# A nanobody against a bacterial YlxR domain-containing protein

The surface that this nanobody covered on its target, a bacterial YlxR domain-containing protein, had a hydrophobic patch where methionine and alanine from the strands met phenylalanine and leucine from a helix. Around it lay polar loops and charged side chains, several of them arginines. None of these binders was ever made or assayed, so every structure and outcome here is a prediction.

The target's sequence: MTPNHVPIRTCLGCGQRRPQGELMRITIKDGVPVADTHVRFQGRGAYLCPSRNCVTLLRKKRGRLAHALRSALPRDAEEGFLRRLTPVTGNEVED

The starting nanobody: EVQLVESGGGLVQAGGSLRLSCVASGIKEPSLYQAWYRQPPGNERDWVATIWVEFARYADSVKGRFTVSRDNAKNTLYLQMNSLEPEDTATYYCWDLEYKIWGQGTLVTVSS

Predicted complex (target, then binder):
Amino acid sequence: MTPNHVPIRTCLGCGQRRPQGELMRITIKDGVPVADTHVRFQGRGAYLCPSRNCVTLLRKKRGRLAHALRSALPRDAEEGFLRRLTPVTGNEVED
Amino acid sequence: EVQLVESGGGLVQAGGSLRLSCVASGIKEPSLYQAWYRQPPGNERDWVATIWVEFARYADSVKGRFTVSRDNAKNTLYLQMNSLEPEDTATYYCWDLEYKIWGQGTLVTVSS
């Protein structure tokens, strides 16, 4: 096994290209988005840096996750999933 | 500097339970993207569990027996290990997916 045989993917949040193992993989299982960090599920994946900033950036791009997954996700399902990946801390005063 | 320190390892009989902790320091916000790995004696480091905020994933070998969780107020990652078997013997490491750092490890020995 060669360690150089790792696919390169693009983060949906910040757009940086990284080896797949450095990114969180999101896929659809039974019609809902799921986190699949070790590629246990078949199908199309979307990729995101494991950071609060990148999840936040993706949340601002409504529908982008559904588009990347080529899925007709309900609006609240996409938003609900992404909110669970970076819960709002509340008082983000001037940060 | 970001540091991870594991604790809670020890000697336990098969069928027993342990809870491992991993305390993170040197960061502004709680780390919400973390994982547990283990290295059995003489073997490579194997993935055990990953947590993304509230979403948890487990290796098949530990599913149903181990639970990963976080206490964000204490910036602490936990691994609750139940129904321990001798093959669970390993040095357990926490891994921070965002900062890409390892802890020092804590040894778990499960006797038959």
């Amino acid at each position: 096994m060669t360690p150089n045989h790792v696919p390169i993917r693009t983060c949906l949040g910040c757009g940086q290209r990284r080896p797949q193992g450095e990114l969180m993989r999101i896929t659809i299982k039974d019609g809902v988005p799921v986190a699949d960090t070790h590629v246990r599920f078949q199908g199309r994946g979307a990729y995101l840096c494991p950071s609060r900033n990148c999840v936040t950036l993706l949340r601002k791009k409504r529908g982008r996750l559904a588009h990347a997954l080529r899925s007709a996700l309900p609006r609240d399902a996409e938003e609900g999933f992404l909110r669970r990946l970076t819960p709002v801390t509340g008082n983000e005063v001037e940060d | 500097e970001v540091q991870l320190v594991e604790s809670g390892g020890g000697l336990v009989q098969a069928g027993g339970s342990l809870r491992l902790s991993c305390v993170a320091s040197g960061i502004k916000e709680p780390s919400l993207y973390q994982a547990w790995y283990r290295q059995p004696p003489g073997n490579e480091r194997d993935w055990v569990a990953t947590i993304w905020v509230e979403f948890a994933r487990y290796a098949d070998s530990v599913k149903g027996r181990f639970t990963v969780s976080r206490d964000n107020a204490k910036n602490t990652l936990y691994l609750q290990m139940n129904s321990l078997e001798p093959e669970d013997t390993a040095t357990y490491y926490c891994w921070d997916l965002e900062y890409k750092i390892w802890g020092q490890g804590t040894l778990v020995t499960v006797s038959s």

Of the nanobody's three binding loops, CDR2 covered the hydrophobic patch, while CDR1 and CDR3 met the region around the target's Pro50. Each step made one or more replacements in the baseline, the best design up to that point.

## CDR2 and its neighbours

Step 1, R57H, left computed binding about level, and the baseline stayed. In CDR2, Arg57 had rested against the target's Phe41, close to the like charge of Arg40. Histidine hydrogen-bonded to the target backbone at Ala35 and Asp36 instead, but the binder's Lys63 now approached Arg40, perhaps exchanging one repulsion for another.

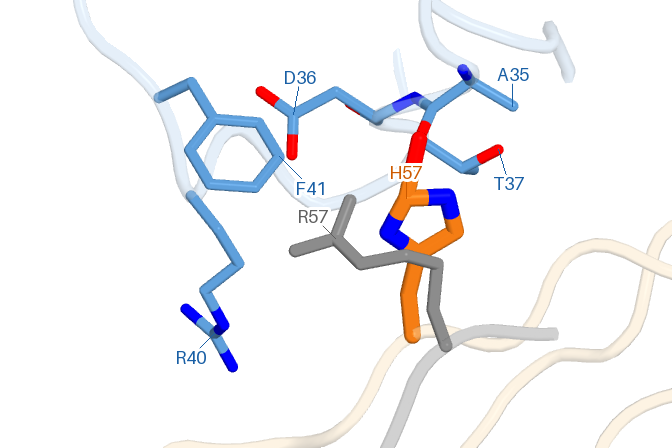
R57H, with the old side chain in gray, the new one in orange, and target residues including Ala35, Asp36 and Arg40 in blue. Dashes in these pictures mark polar contacts in a single prediction; some don't hold up in repeat predictions, and the text doesn't count them.

Step 2 tried R57Q, and computed binding went up. Glutamine hydrogen-bonded to the target's Asp36 and to the backbone of Thr37 and His38. Since histidine had also removed the arginine, the gain probably owed something to how well a flexible, neutral amide fitted this loop. Gln57 entered the baseline.

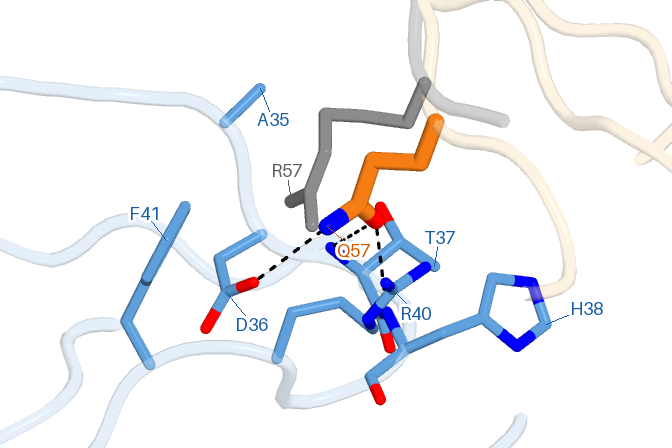
R57Q beside the target's Asp36, Thr37, His38 and Arg40.

With V53G in step 3, computed binding hardly moved, and the replacement was set aside. Val53 in CDR2 had leaned on the target's Leu85 and Pro87, which glycine only grazed. The binder's Leu32 picked up packing elsewhere, which may have compensated.

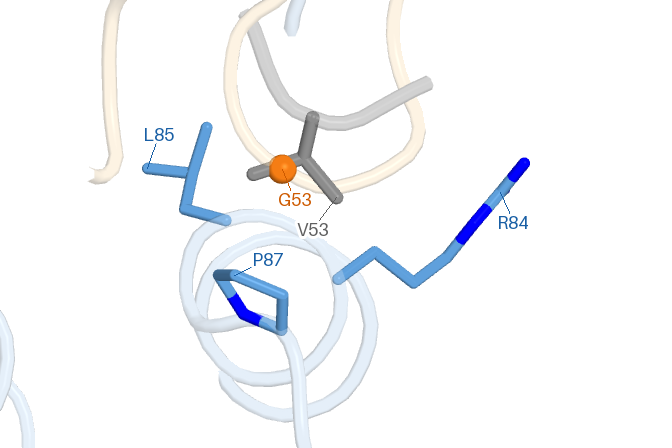
V53G near the target's Arg84, Leu85 and Pro87.

Step 4 combined Y33V/Q57K/A59V, and computed binding went down sharply. No reliable placement of the binder emerged. Tyr33 in CDR1 had touched the target's Met24, Pro50 and Ser51, whereas Ala59 in CDR2 had scarcely reached Arg40. Losing the aromatic ring or restoring a positive charge at binder position 57 could have hurt, but the effects could not be separated.

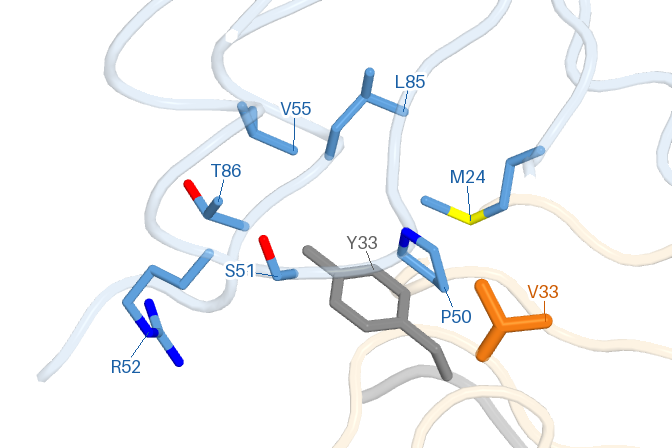
Y33V among the target's Met24, Pro50, Ser51 and Leu85.

Step 5 combined Q34L/V53G/K100R, and computed binding went up. In CDR3, Lys100 had only brushed the target's Glu22; arginine, with its broad charged tip, formed a salt bridge there despite the target's nearby Arg18. Position 34 in CDR1 made no lasting contact before or after, and Gly53 again gave up the valine's packing. The salt bridge was a plausible contributor, though never isolated. All three replacements were carried forward.

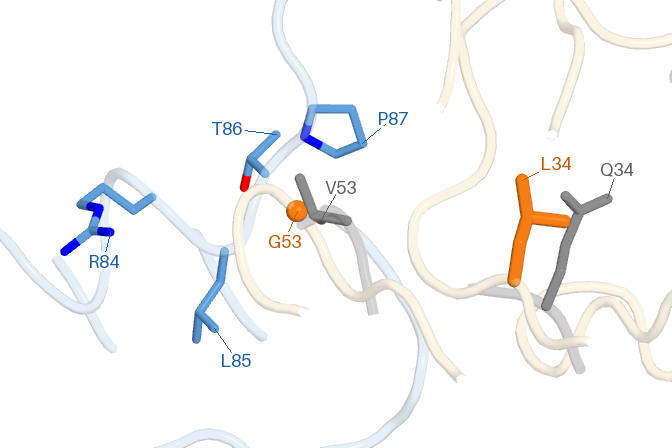
V53G and Q34L, with the target's Arg84 through Pro87.

## Around the target's Pro50 and Arg52

After L32W/G53S/E54R in step 6, computed binding went far down. Leu32 in CDR1 had nestled among the target's Met24, Pro50, Ser51 and Val55, while the bulkier tryptophan lay against Arg52 and Pro87. In CDR2, Arg54 exchanged glutamate's salt bridge to the target's Arg84 for one to Glu94, and Ser53 hydrogen-bonded to the target backbone. The new contacts apparently did not repay the lost ones.

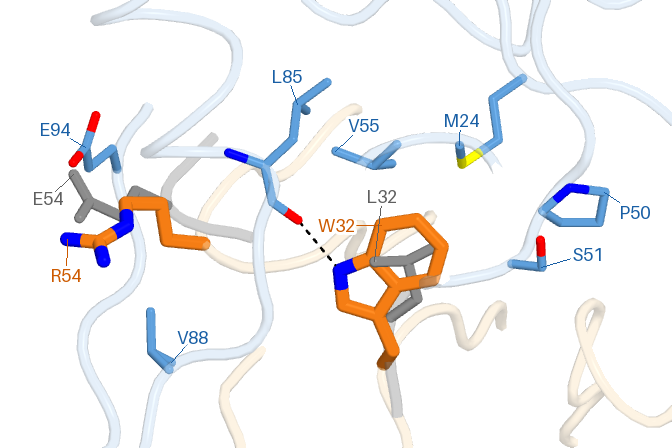
L32W and E54R, with the target's Met24, Pro50, Val55 and Glu94.

Step 7, L97V, brought computed binding down. Both side chains at this CDR3 position touched the target's Pro50, but with the shorter valine, the binder's Tyr33 and Trp47 lost their hydrogen bonds to the target's His38. Leucine may have helped to seat the surrounding interface.

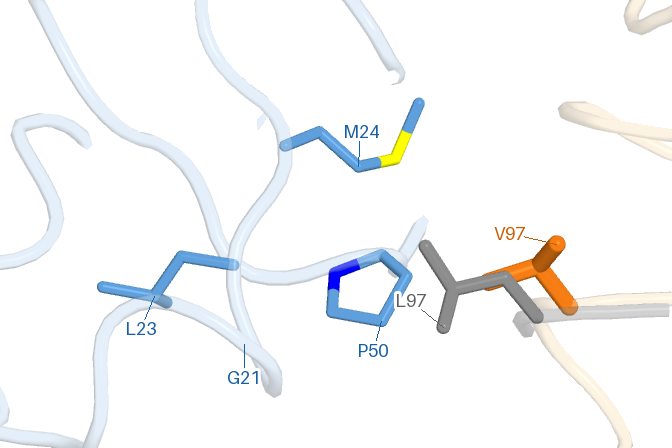
L97V beside the target's Leu23, Met24 and Pro50.

P30D followed in step 8, and computed binding went down. Pro30 in CDR1 had lain against the target's Pro87 and hydrogen-bonded through its backbone to Arg52. Aspartate made only glancing contact with Arg52 and Thr89, so an opposite charge nearby was not enough to produce a salt bridge.

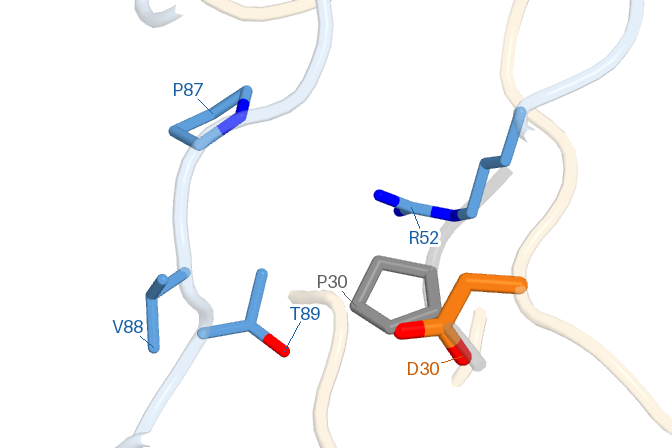
P30D near the target's Arg52, Pro87 and Thr89.

## The hydrophobic patch and its rim

Step 9 introduced P30Y/S31L/F55T, and computed binding went down steeply. The complex had no dependable arrangement. In CDR1, Pro30 had met the target's Arg52 and Pro87, which Ser31 only skimmed. In CDR2, Phe55 had sat against the target's Ala35, Phe81, Arg84 and Leu85. A small threonine was unlikely to cover that patch, although any of the replacements could have contributed.

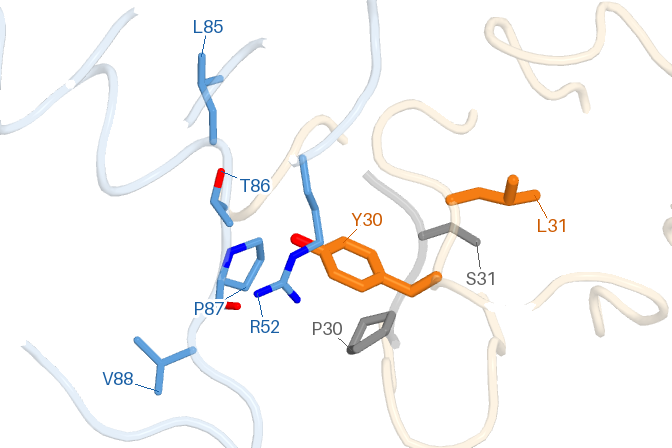
P30Y and S31L, with the target's Arg52 and Leu85 through Val88.

With L32N/E54T/L97I in step 10, computed binding went down a long way. Polar Asn32 left the leucine's site for the target's Pro87. Thr54 kept the backbone hydrogen bond to the target's Arg84 but lost the salt bridge, and Ile97 still reached Pro50. As in step 6, binder positions 32 and 54 changed together, so neither could be singled out.

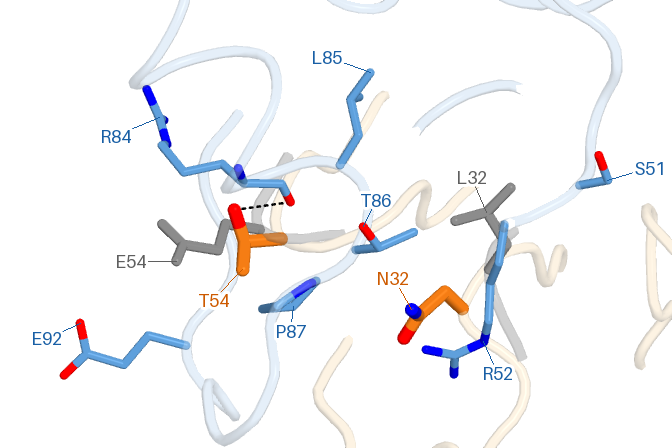
L32N and E54T, with the target's Ser51, Arg84 and Pro87.

Step 11 made the single replacement F55D, which sent computed binding far down. Aspartate formed a salt bridge with the target's Arg84 but surrendered the ring's packing, including that against Ala35, Phe81 and Leu85. A charge pair seemed a poor substitute for covering this hydrophobic surface.

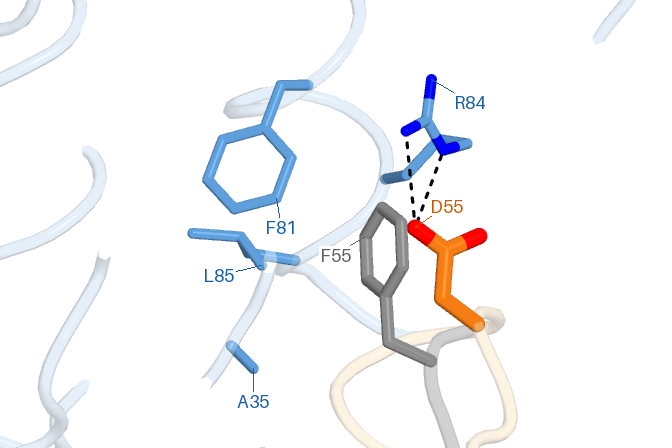
F55D facing the target's Ala35, Phe81, Arg84 and Leu85.

In step 12, L32R drove computed binding down sharply. The binder could no longer be placed with confidence, so the arginine's contacts were unknown. Leucine had occupied a largely nonpolar site by the target's Met24 and Val55, where a long, positive side chain was probably unwelcome, especially with Arg52 close by.

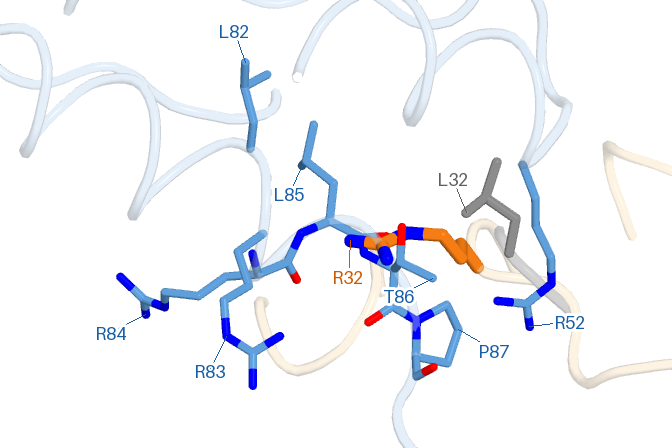
L32R laid onto the earlier design's pose, near the target's Arg52 and Leu82 through Pro87.

Step 13 tried F55P, and computed binding went down heavily. Proline held no stable contact with the hydrophobic patch, and the binder's neighbouring Glu54 lost its backbone hydrogen bond to the target's Arg84. Proline may have distorted the loop, but what it shared with aspartate was the loss of the aromatic ring.

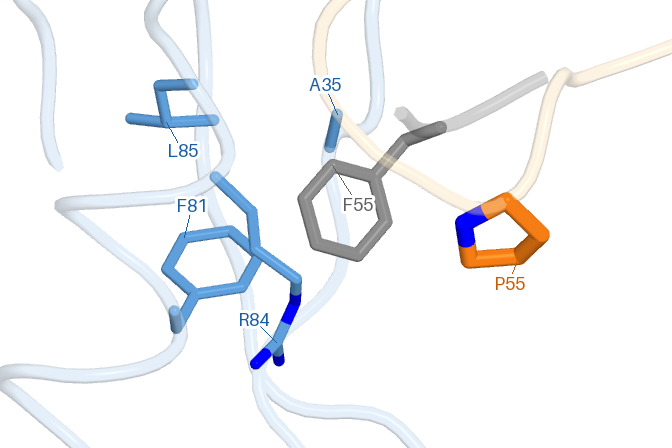
F55P with the target's Ala35, Phe81, Arg84 and Leu85.

Under P30E/G53V/R100N, in step 14, computed binding went far down, and no trustworthy pose remained. Asparagine lacked the charge for Arg100's salt bridge to the target's Glu22, and glutamate displaced the proline that had touched Pro87. Valine and glycine at binder position 53 had performed alike earlier, which made the other two replacements the likelier causes.

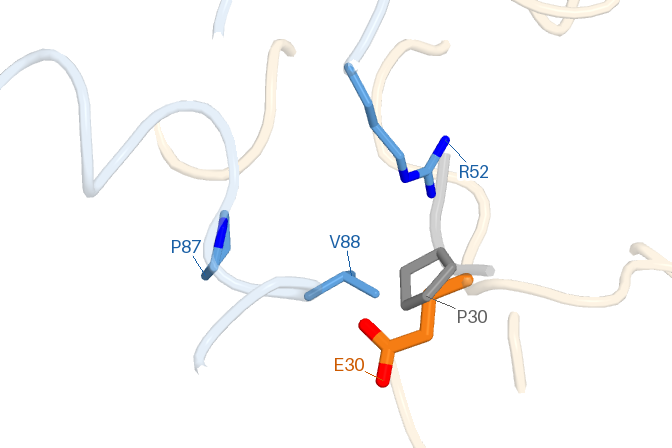
P30E near the target's Arg52, Pro87 and Val88.

Step 15, L97D, took computed binding down by a wide margin. Aspartate still touched the target's Pro50, but the binder's Leu32 came away from both Met24 and Pro50. The loss exceeded that with valine, plausibly because a charged group is costly to strip of water against a nonpolar ring.

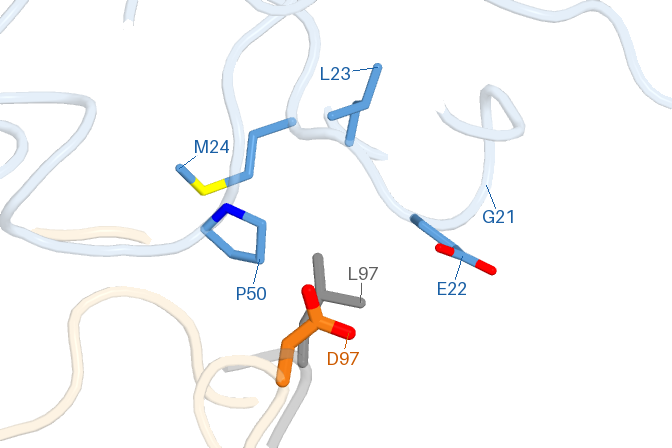
L97D beside the target's Glu22, Met24 and Pro50.

Step 16 brought L32I/Y33N/F55W, and computed binding went down greatly. There was no convincing pose to inspect. Tyr33 had been resting on the target's Met24 and Thr37 and hydrogen-bonding to His38, a reach that asparagine probably lacked. The other replacements stayed hydrophobic but altered the shape of well-packed side chains, so the cause remained open.

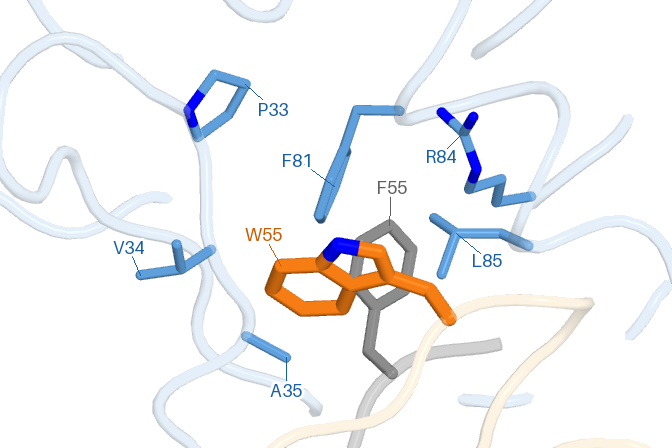
F55W among the target's Ala35, Phe81, Arg84 and Leu85.

## The target's strands and C-terminal tail

With Y58F in step 17, computed binding went up. Tyr58 in CDR2 had hardly met the target's Arg40; phenylalanine hydrogen-bonded to it through the binder's backbone and lay against Asp95 in the target's tail. The pose shifted too, moving the binder's Leu32 onto the target's Arg52 and Pro87. The benefit of removing a hydroxyl may therefore have come from resettling the whole interface. Phe58 joined the baseline.

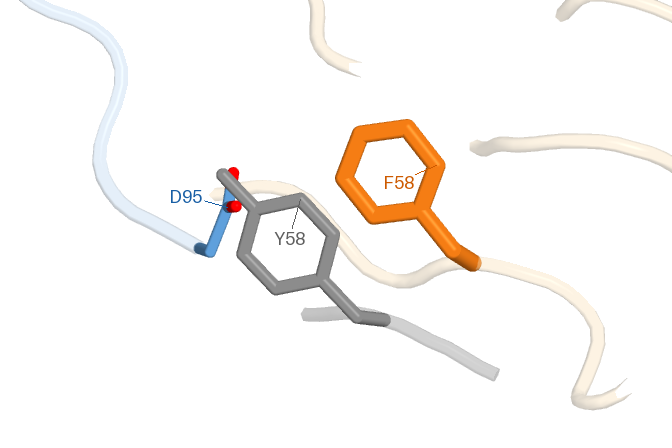
Y58F beside the target's Asp95.

Step 18 was W52L, and computed binding went down. Trp52 in CDR2 had spanned the target's Met24, Arg25, Ala35 and Thr37, with a hydrogen bond to Thr37. Leucine reached only Met24 and Leu85, suggesting that the site rewarded the breadth and hydrogen bonding of tryptophan as well as its hydrophobicity.

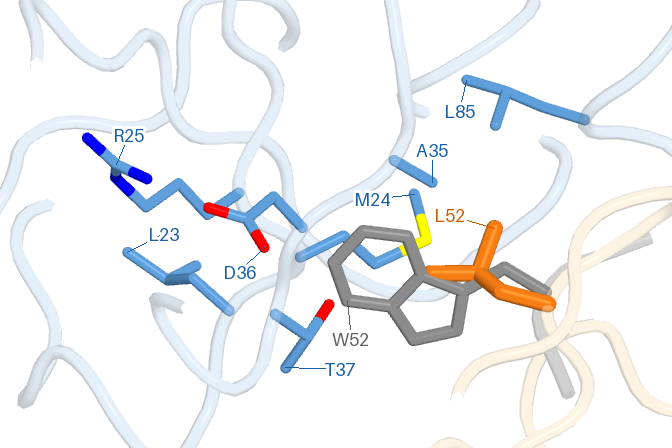
W52L among the target's Met24, Arg25, Ala35, Thr37 and Leu85.

In step 19, K28T/P30Y/A56P moved computed binding down. Position 28 in CDR1 stayed out of steady contact, while Tyr30 kept the backbone hydrogen bond to the target's Arg52 and added a bond to Pro87. Ala56 in CDR2 had paired backbone to backbone with the target's Glu94. Proline, which has no amide hydrogen, lost that link, a possible cause that was not tested alone.

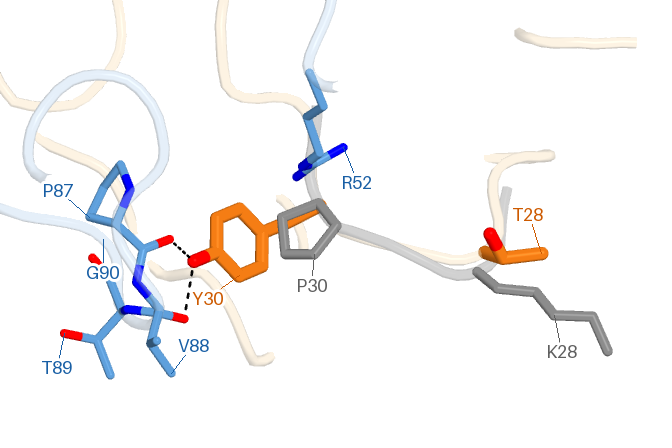
P30Y and K28T, with the target's Arg52 and Pro87 through Gly90.

## The whole interface

The best design was the baseline from step 17, carrying Q34L/V53G/R57Q/Y58F/K100R. Its computed binding stood far above that of the start, and its interface was predicted with moderate confidence.

Its sequence: EVQLVESGGGLVQAGGSLRLSCVASGIKEPSLYLAWYRQPPGNERDWVATIWGEFAQFADSVKGRFTVSRDNAKNTLYLQMNSLEPEDTATYYCWDLEYRIWGQGTLVTVSS

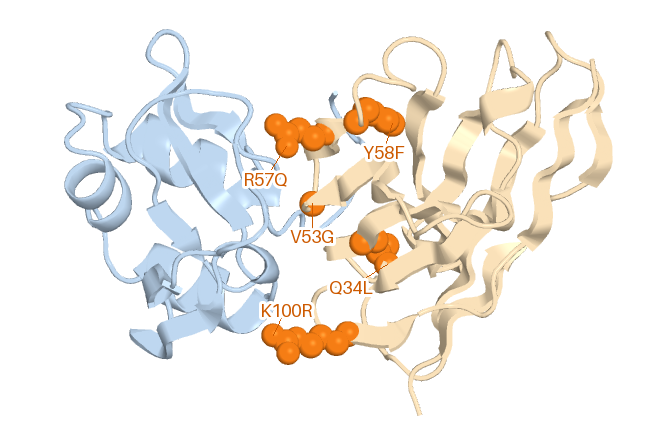
The final complex, with the target in pale blue, the binder in pale orange and the side chains that differ from the start as orange spheres.

So what did this target want from a binder? The predictions favored aromatic side chains over its hydrophobic patch, with the binder's Phe55 against the helix and Trp52 across the strands. They also favored leucine at binder positions 32 and 97, and proline at 30. The binder's Tyr33 and Glu54 were well connected, although they were only ever replaced alongside other residues.

At the rim, the predictions favored neutral Gln57 against the target's loop from Asp36 to His38, and phenylalanine over tyrosine at binder position 58. Arg100, facing the target's Glu22, belonged to a favorable combination, while binder position 53 accepted either valine or glycine.

The changes to avoid, by these predictions, were arginine at binder position 32, aspartate at 30, 55 or 97, and smaller side chains at 52, 55 or 97. A new salt bridge did not rescue computed binding when the hydrophobic packing was given up.